Mutating an antibody Fv against a DUF4166 domain-containing protein

Target, a DUF4166 domain-containing protein from Actinomycetota (possibly a single domain of it): MQRSAPRETDAAPQLDGHWAVERRGGLLPPLIGVRKRIAGDRGVTVVGPLPGVPFRVHGLELRYEAPLSGFVDRLVPEVGGFSGRAFFHGFEYGTFALTKLERGERGVRS

Starting Fv, with heavy (HC) and light (LC) chains each numbered sequentially: VH: QITLKESGPTLVKPTQTLTLTCTFSGFSLTGLQVGVSWIRQPPGKALEWLASIFIYDVKRYNPSLKSRLTVTKDTSKNQVVLTMTNMDPVDTATYYCARNDDDIFDYWGQGTLVTVSS VL: DIQMTQSPSSLSTSVGDRVTITCRASQDILDDLAWYQQKPGKAPKLLIYDADSLESGVASRFSGSGSGTDFTFTISSLQPEDVATYFCQQHFMEPLTFGQGTKLEIK

Computed backbone of the complex, before any changes:
């Protein structure tokens, strides 16, 4: 194959990758340094060296596992990535954006 | 310029507690993604990640060994200390400390062989 | 846990030959894979990170490729100083895990 298979070969948006998270509104903290790593039906939300919080991917929902059970992110495609709505037990408490990190943007090696 | 060095006992009896010290220079724990990790390698076998410690005393442990491990740091001495309880002959390995940069290990100490035997 | 499986377990070839080593992850890890070289009695040395990014100061004959679950490490022209064991390591998710290694020797 002359290049990698496109991640957009089906009707569903592609979630695989490394994503920067930016707070847009609600009760969310500033989210500085928050990232999501998503591969297939699994992913993890991380902040620097803090414990990652794993989630399962179901369509455009990110369903968190313990210790954050009950948290769900619902994603909507938009230009440049996704918008996200953060829920706890079905109650929306915040909104955010996902922007895909390209290889050279993931971190500083020094 | 960046260096790490492991120190501690090379012989430990079963059930004893192992304490290893990593002394490093040429960097400090000031970045959110930079830490010090402990990795071991039994003779002729794969490397196994044990623990990491980062700025603000954030600690991460291999879940399979978490009940036996404690990692601490002394930033004034540029030291990280690993404690591993209830040692067993299967824990015989070379123990390394390494700089952790976003979970990639870019600088390693020379390692110290720890033998666990009665 | 993400299991990393390397092949071959050992390899013997001649100076100047192209060497290829593979690493397979038990689940998709994007490109979050590193390669290390370990010479006898020494600590590992980082060669490649993010599947194909060459660490500073590492010779250009070393390269990596792949994404997802299948990764390849290549030495374009084997040199005598490349006799070592090579390990892959995933840095996608904890616990951080390593392949069991490939021992490279010269005929």
């Amino acid at each position: 194959m002359q290049r990698s298979a496109p991640r957009e070969t089906d009707a569903a948006p592609q979630l695989d990758g490394h994503w920067a998270v930016e707070r847009r509104g609600g009760l969310l903290p500033p989210l500085i340094g928050v990232r999501k790593r998503i591969a297939g039906d699994r992913g993890v939300t991380v902040v620097g060296p803090l414990p990652g919080v794993p989630f399962r991917v179901h369509g455009l929902e990110l369903r968190y596992e313990a210790p954050l059970s009950g948290f769900v992110d619902r994603l909507v495609p938009e230009v440049g990535g996704f918008s996200g709505r953060a829920f706890f037990h079905g109650f929306e408490y915040g909104t955010f954006a996902l922007t895909k990190l390209e290889r050279g943007e993931r971190g500083v090696r020094s | 310029q960046i260096t790490l060095k492991e120190s501690g006992p090379t012989l430990v009896k079963p059930t004893q507690t192992l304490t290893l010290t990593c002394t490093f220079s040429g960097f400090s724990l000031t970045g959110l993604q930079v830490g010090v990790s402990w990795i071991r390698q039994p003779p002729g076998k794969a490397l196994e990640w044990l623990a990491s410690i980062f700025i603000y005393d954030v600690k991460r442990y291999n879940p399979s060994l978490k009940s036996r491990l404690t990692v601490t740091k002394d930033t004034s001495k540029n030291q990280v200390v690993l404690t591993m309880t209830n040692m067993d002959p299967v824990d015989t390995a070379t123990y390394y400390c390494a700089r952790n940069d976003d979970d990639i290990f870019d600088y390693w100490g020379q390692g110290t062989l720890v033998t666990v035997s009665s | 846990d993400i299991q990393m499986t390397q092949s071959p377990s050992s390899l013997s070839t001649s100076v100047g030959d192209r060497v290829t080593i593979t690493c397979r992850a038990s689940q998709d890890i994007l490109d979050d894979l590193a390669w290390y070289q370990q010479k006898p009695g020494k600590a590992p040395k980082l060669l490649i990170y993010d599947a194909d990014s060459l660490e500073s100061g590492v010779a250009s004959r070393f390269s990596g490729s792949g994404s997802g679950t299948d990764f390849t490490f290549t030495i374009s022209s084997l040199q005598p100083e490349d006799v070592a064991t090579y390990f892959c390591q995933q840095h996608f998710m904890e616990p951080l895990t390593f392949g069991q290694g490939t021992k490279l020797e010269i005929k």

All structures and binding outcomes here were computed, and none came from an assay.

Candidate 1, HC D102E + LC L30N + LC F92W, scored far below the starting sequence. Originally, HC D102 formed a salt bridge with target R37, LC L30 lay against target D16, G17, H18, I38 and A39, and LC F92 contacted target R37 and A39. The mutant could not be placed reliably, so its contacts were unknown.

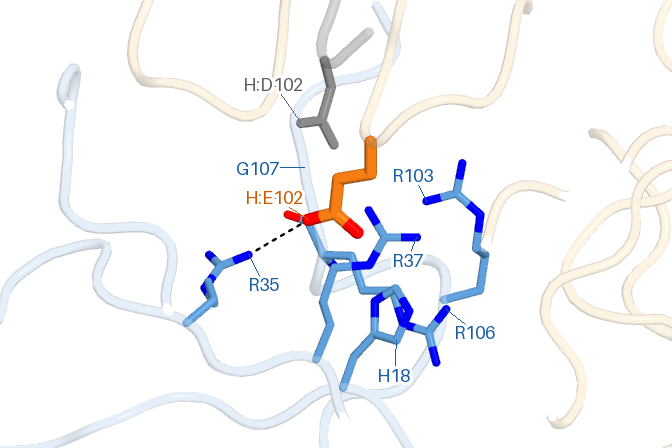
HC D102E near target R35, R37 and R106, with the old side chain gray, the new one orange and target residues blue. These views use one predicted model apiece and draw its polar contacts as dashes; only those that persist from model to model count as bonds in the text.

Candidate 2, HC Q33K, made the modelled interaction much stronger and became the parent sequence. In CDR-H1, the glutamine had only grazed target G107 and V108, whereas the lysine rested on target G48, despite the like charge of target R35 nearby. HC R60 also gained a hydrogen bond to the target P49 backbone, and HC D101 a salt bridge to target R109, so part of the benefit may have been indirect.

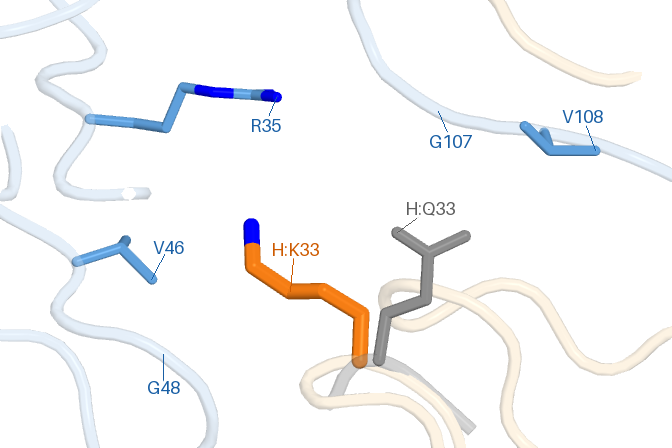
HC Q33K with target R35, V46, G48, G107 and V108.

Predicted affinity was lower for candidate 3, HC D102G. This CDR-H3 aspartate now had only marginal contact with target R37, and glycine made no lasting contact. So small a loss hardly explained the result, though glycine may have loosened the loop.

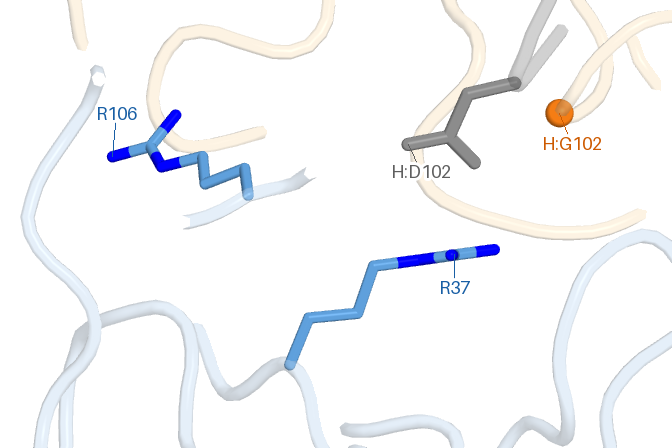
HC D102G with target R37 and R106.

Candidate 4, HC L32P + HC K33D + HC I55T, was computed to be highly unfavorable. HC L32 and I55 had lain against target P49, and HC K33 against target G48, but all three replacements merely skimmed this loop. Shorter side chains probably covered its nonpolar surface less well.

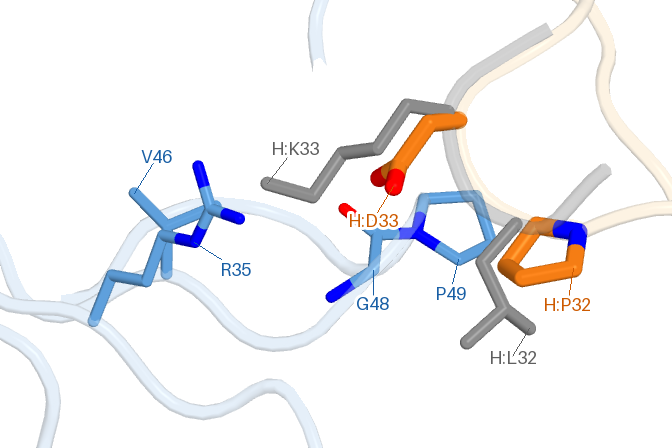
HC K33D + HC L32P with target R35, V46, G48 and P49.

Candidate 5, HC K59V + HC D101M + LC H91F, scored above the parent sequence and replaced it. In CDR-H3, HC residue 101 traded a salt bridge with target R109 for nonpolar contact with target V108. HC residue 59 and LC residue 91 still only brushed target P51 and R37, respectively. Methionine against valine was a plausible source of the gain, but no mutation was tested alone.

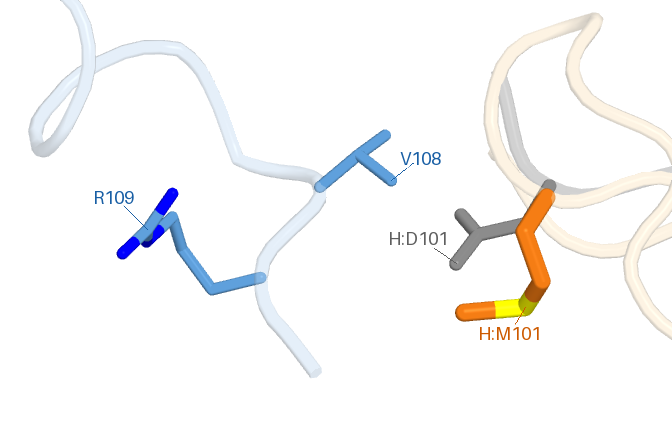
HC D101M with target V108 and R109.

Candidate 6, LC D31E + LC D52T + LC E94Q, was expected to be a much weaker binder than the new parent sequence. LC D31 had paired with both target R103 and R106, while glutamate kept only R106. Threonine reduced the salt bridge between LC D52 and target R103 to a hydrogen bond, and LC residue 94 lost faint contact with target P51 and G52. Depriving target R103 of both acidic partners was a likely cost.

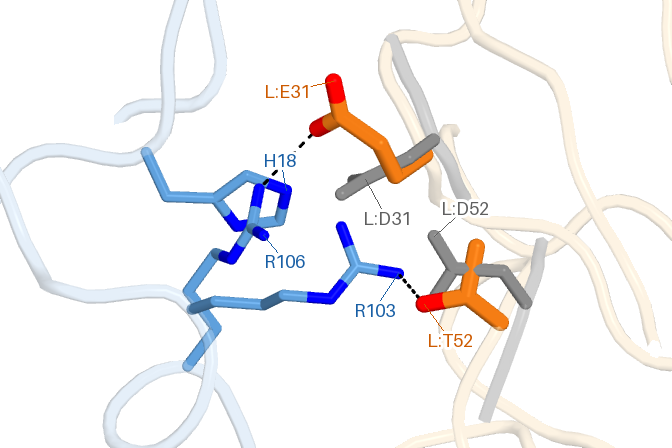
LC D31E + LC D52T with target H18, R103 and R106.

With HC R60E + HC M101K + LC L30H, candidate 7 had far lower predicted affinity. The mutations reversed the charge beside target P49 to P51, put a charge where methionine had met target V108, and replaced the leucine against target H18 and I38. No dependable binding geometry emerged to separate these effects.

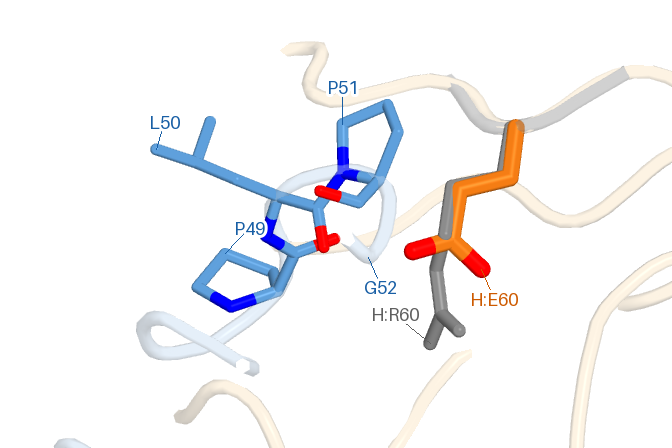
HC R60E, overlaid on the parent sequence's pose, with target P49 to G52.

Candidate 8, LC Y49E, scored level with the parent sequence and was not kept. The framework tyrosine had scarcely reached target R109, while glutamate formed a salt bridge with it, and HC M101 and D102 gained contacts there too. The cost of stripping water from the charges may have offset the new pairing.

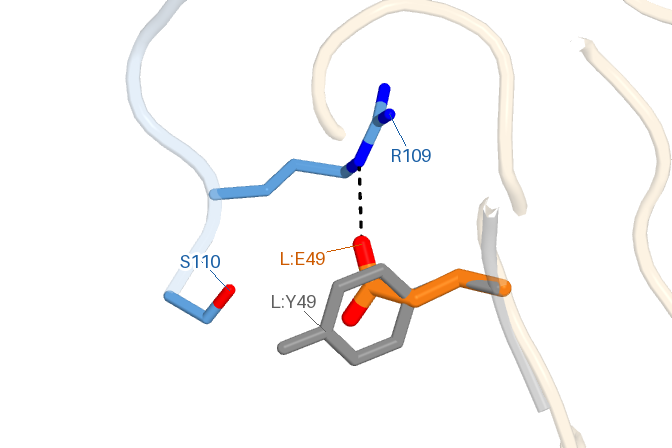
LC Y49E with target R109 and S110.

The modelled interaction became much weaker in candidate 9, LC D50E + LC F92E + LC M93D. LC D50 and F92 had made backbone hydrogen bonds to target R103 and R37, respectively, while LC M93 lightly touched target R37 and G43. The new pose was uncertain, but an acid seemed a poor substitute for the ring covering target R37 to A39.

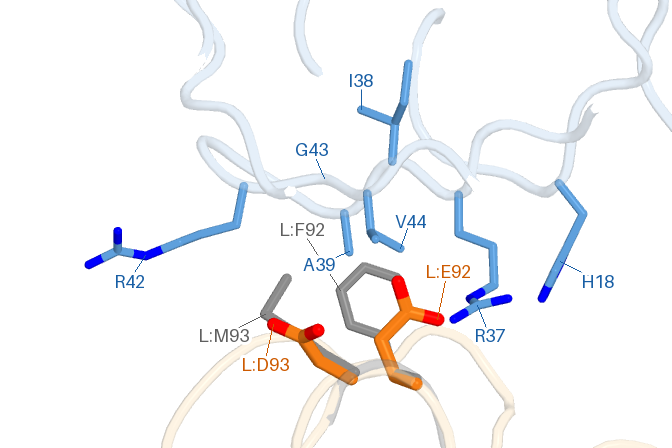
LC F92E + LC M93D, overlaid on the parent sequence's pose, near target R37 to A39 and R42 to V44.

Candidate 10, LC F92V, scored far below the parent sequence and gave no trustworthy pose. Valine kept this CDR-L3 position hydrophobic, which suggested that the fit against target R37, I38 and A39 depended on the size and flat shape of phenylalanine.

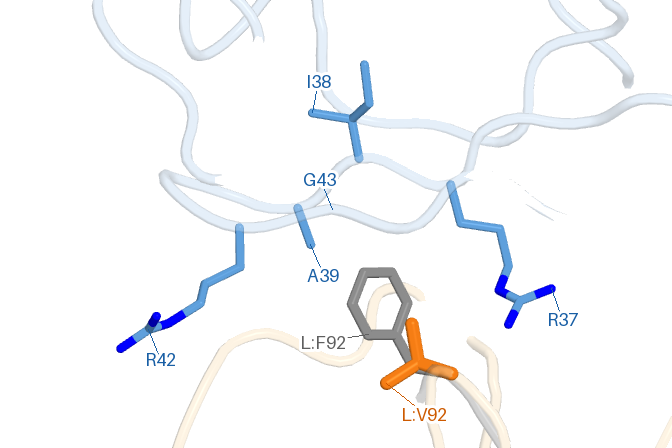
LC F92V, overlaid on the parent sequence's pose, near target R37, I38 and A39.

Candidate 11, HC K33Q + HC V59K + HC M101D, was computed to be very unfavorable. It restored the starting HC, exchanging the methionine's contact with target V108 for the old salt bridge to target R109, while LC D32 lost its bridge to target R106. The remaining mutation, LC H91F, could not sustain the predicted gains by itself.

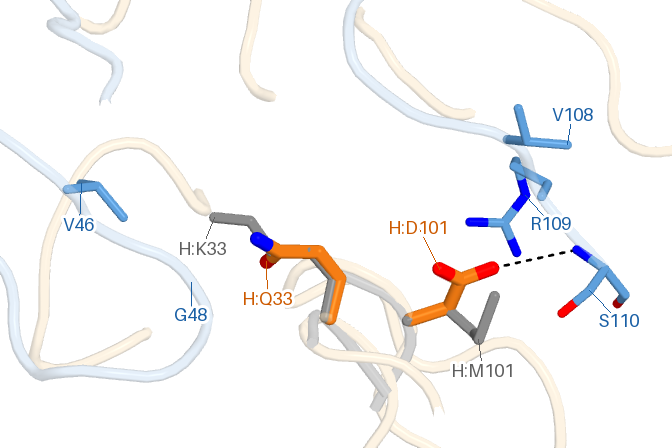
HC K33Q + HC M101D near target G48, V108 and R109.

For candidate 12, HC K33N + HC N100T + LC M93I, predicted affinity was much lower. HC K33 by then only grazed target V46 and G48, and asparagine grazed target V108 instead. HC residue 100 had no stable contact in either form. LC I93 settled against target V44 and HC D102 gained a hydrogen bond to the target V108 backbone, so the contacts did not explain the drop.

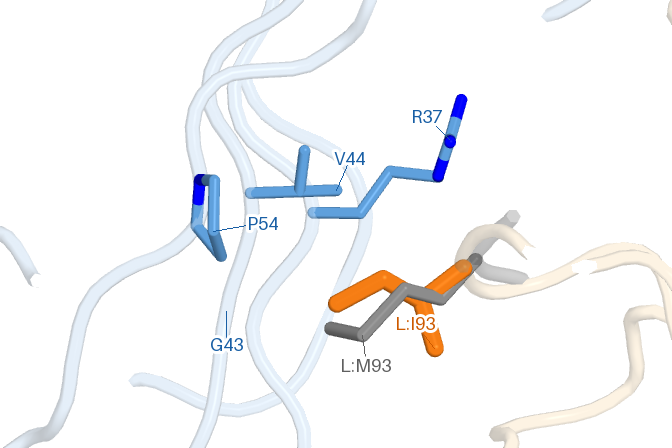
LC M93I with target R37, G43, V44 and P54.

Candidate 13, HC L32E + HC R60H + LC L30K, greatly weakened the modelled interaction. Charges replaced the leucines against target P49 and the patch around target H18, and the arginine bonded to the target P49 backbone was removed. Any of these could have mattered, as the mutant could not be positioned with confidence.

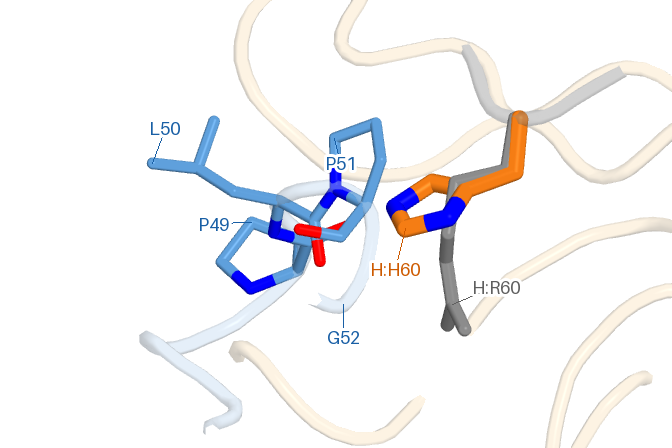
HC R60H, overlaid on the parent sequence's pose, with target P49 to G52.

Candidate 14, LC S56H, left predicted affinity essentially unchanged and was set aside. Neither side chain at this CDR-L2 position engaged the target consistently.

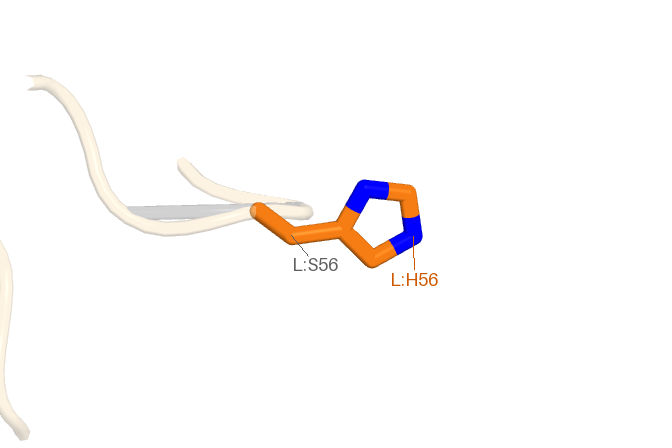
LC S56H, with no target residue near enough to draw.

Candidate 15, LC E55Q, was computed to be roughly neutral, and the parent sequence stayed. The glutamate had no persistent contact, and glutamine just reached target S110. LC D50 gained a salt bridge to target R109 while LC D32 lost one to target R106, changes that may have cancelled.

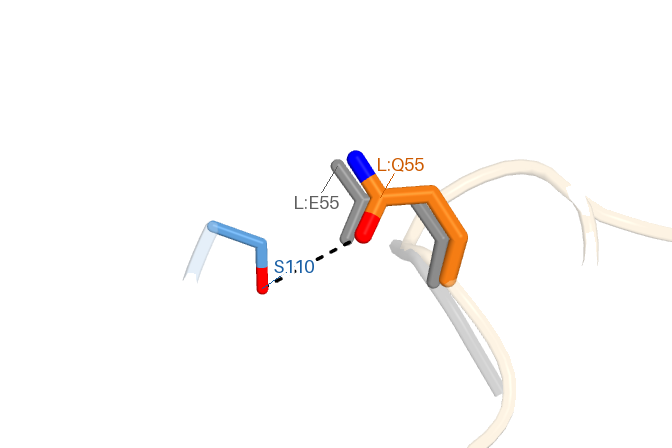
LC E55Q with target S110.

Candidate 16, LC L30Y, was expected to be a far weaker binder. The CDR-L1 leucine had fitted against target D16 to H18, I38 and A39. Tyrosine yielded no reliable pose, like the earlier combinations with asparagine, histidine or lysine here, suggesting that the site suited a compact, nonpolar side chain.

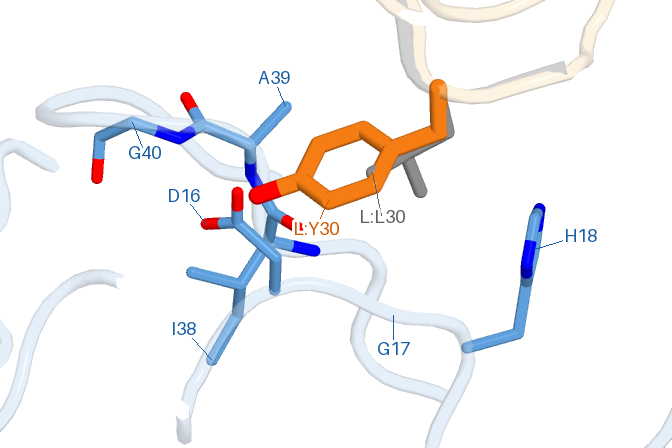
LC L30Y, overlaid on the parent sequence's pose, with target D16 to H18 and I38 to G40.

Candidate 17, HC V59K + HC M101D + LC D32F, scored far below the parent sequence. LC D32 had made a hydrogen bond to target H18 and a salt bridge to target R106. Phenylalanine lay against both and against target R37, but could supply neither bond. The methionine's contact with target V108 was also lost, so the cause remained ambiguous.

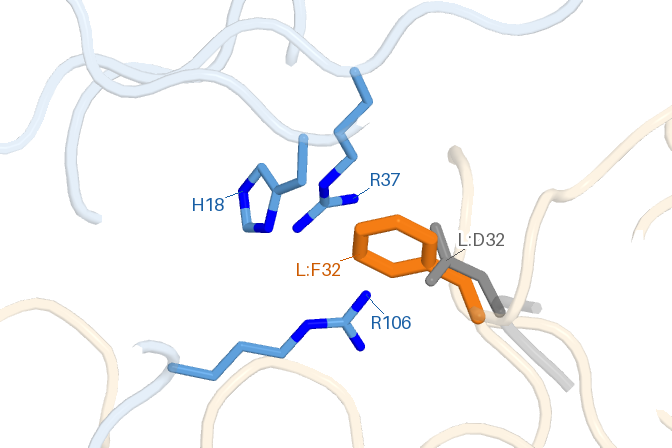
LC D32F with target H18, R37 and R106.

Candidate 18, HC T30S + HC K33D + LC E55Q, had much lower predicted affinity. HC residue 30 and LC residue 55 made no sustained contact before or after, while HC residue 33 shifted its faint contact from target V46 and G48 to V108. Since LC E55Q alone was neutral and HC T30S was conservative, losing the lysine was the likeliest cause, though the contacts did not show why.

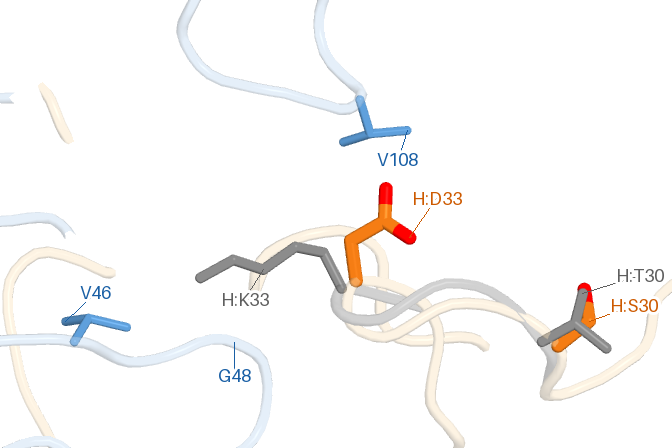
HC K33D + HC T30S with target V46, G48 and V108.

The best design was candidate 5, which carried HC Q33K + HC K59V + HC D101M + LC H91F, had a confidently modelled interface and scored far above the start: VH: QITLKESGPTLVKPTQTLTLTCTFSGFSLTGLKVGVSWIRQPPGKALEWLASIFIYDVVRYNPSLKSRLTVTKDTSKNQVVLTMTNMDPVDTATYYCARNMDDIFDYWGQGTLVTVSS VL: DIQMTQSPSSLSTSVGDRVTITCRASQDILDDLAWYQQKPGKAPKLLIYDADSLESGVASRFSGSGSGTDFTFTISSLQPEDVATYFCQQFFMEPLTFGQGTKLEIK

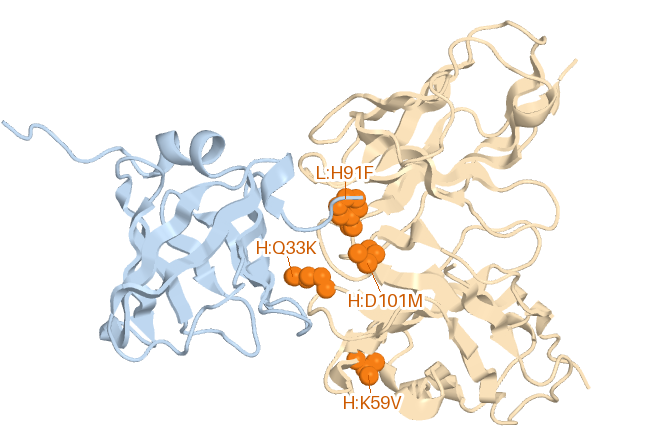
The final complex, with the target pale blue, the binder pale orange and side chains that differ from the start as orange spheres.

On the LC, the predictions favored closely fitting hydrophobic side chains over the target strands around H18 and R37 to A39, namely leucine at LC 30 and phenylalanine at LC 92. They also favored aspartates at LC 31, 32 and 52 facing the target's helical R103 and R106, although that evidence came only from combined mutations.

On the HC, the predictions favored lysine at position 33, the only gain traced to a single mutation. The preferred design covered the target's P49 to P51 loop with nonpolar HC L32, F54 and V58 and hydrogen-bonding HC R60. It also set HC M101 and D102 against target V108.

The changes to avoid, by these predictions, were replacing LC L30, LC F92 or HC K33, putting glycine at HC 102, and disturbing the acids around target R103 and R106. Extra salt bridges to target R109 brought no predicted benefit.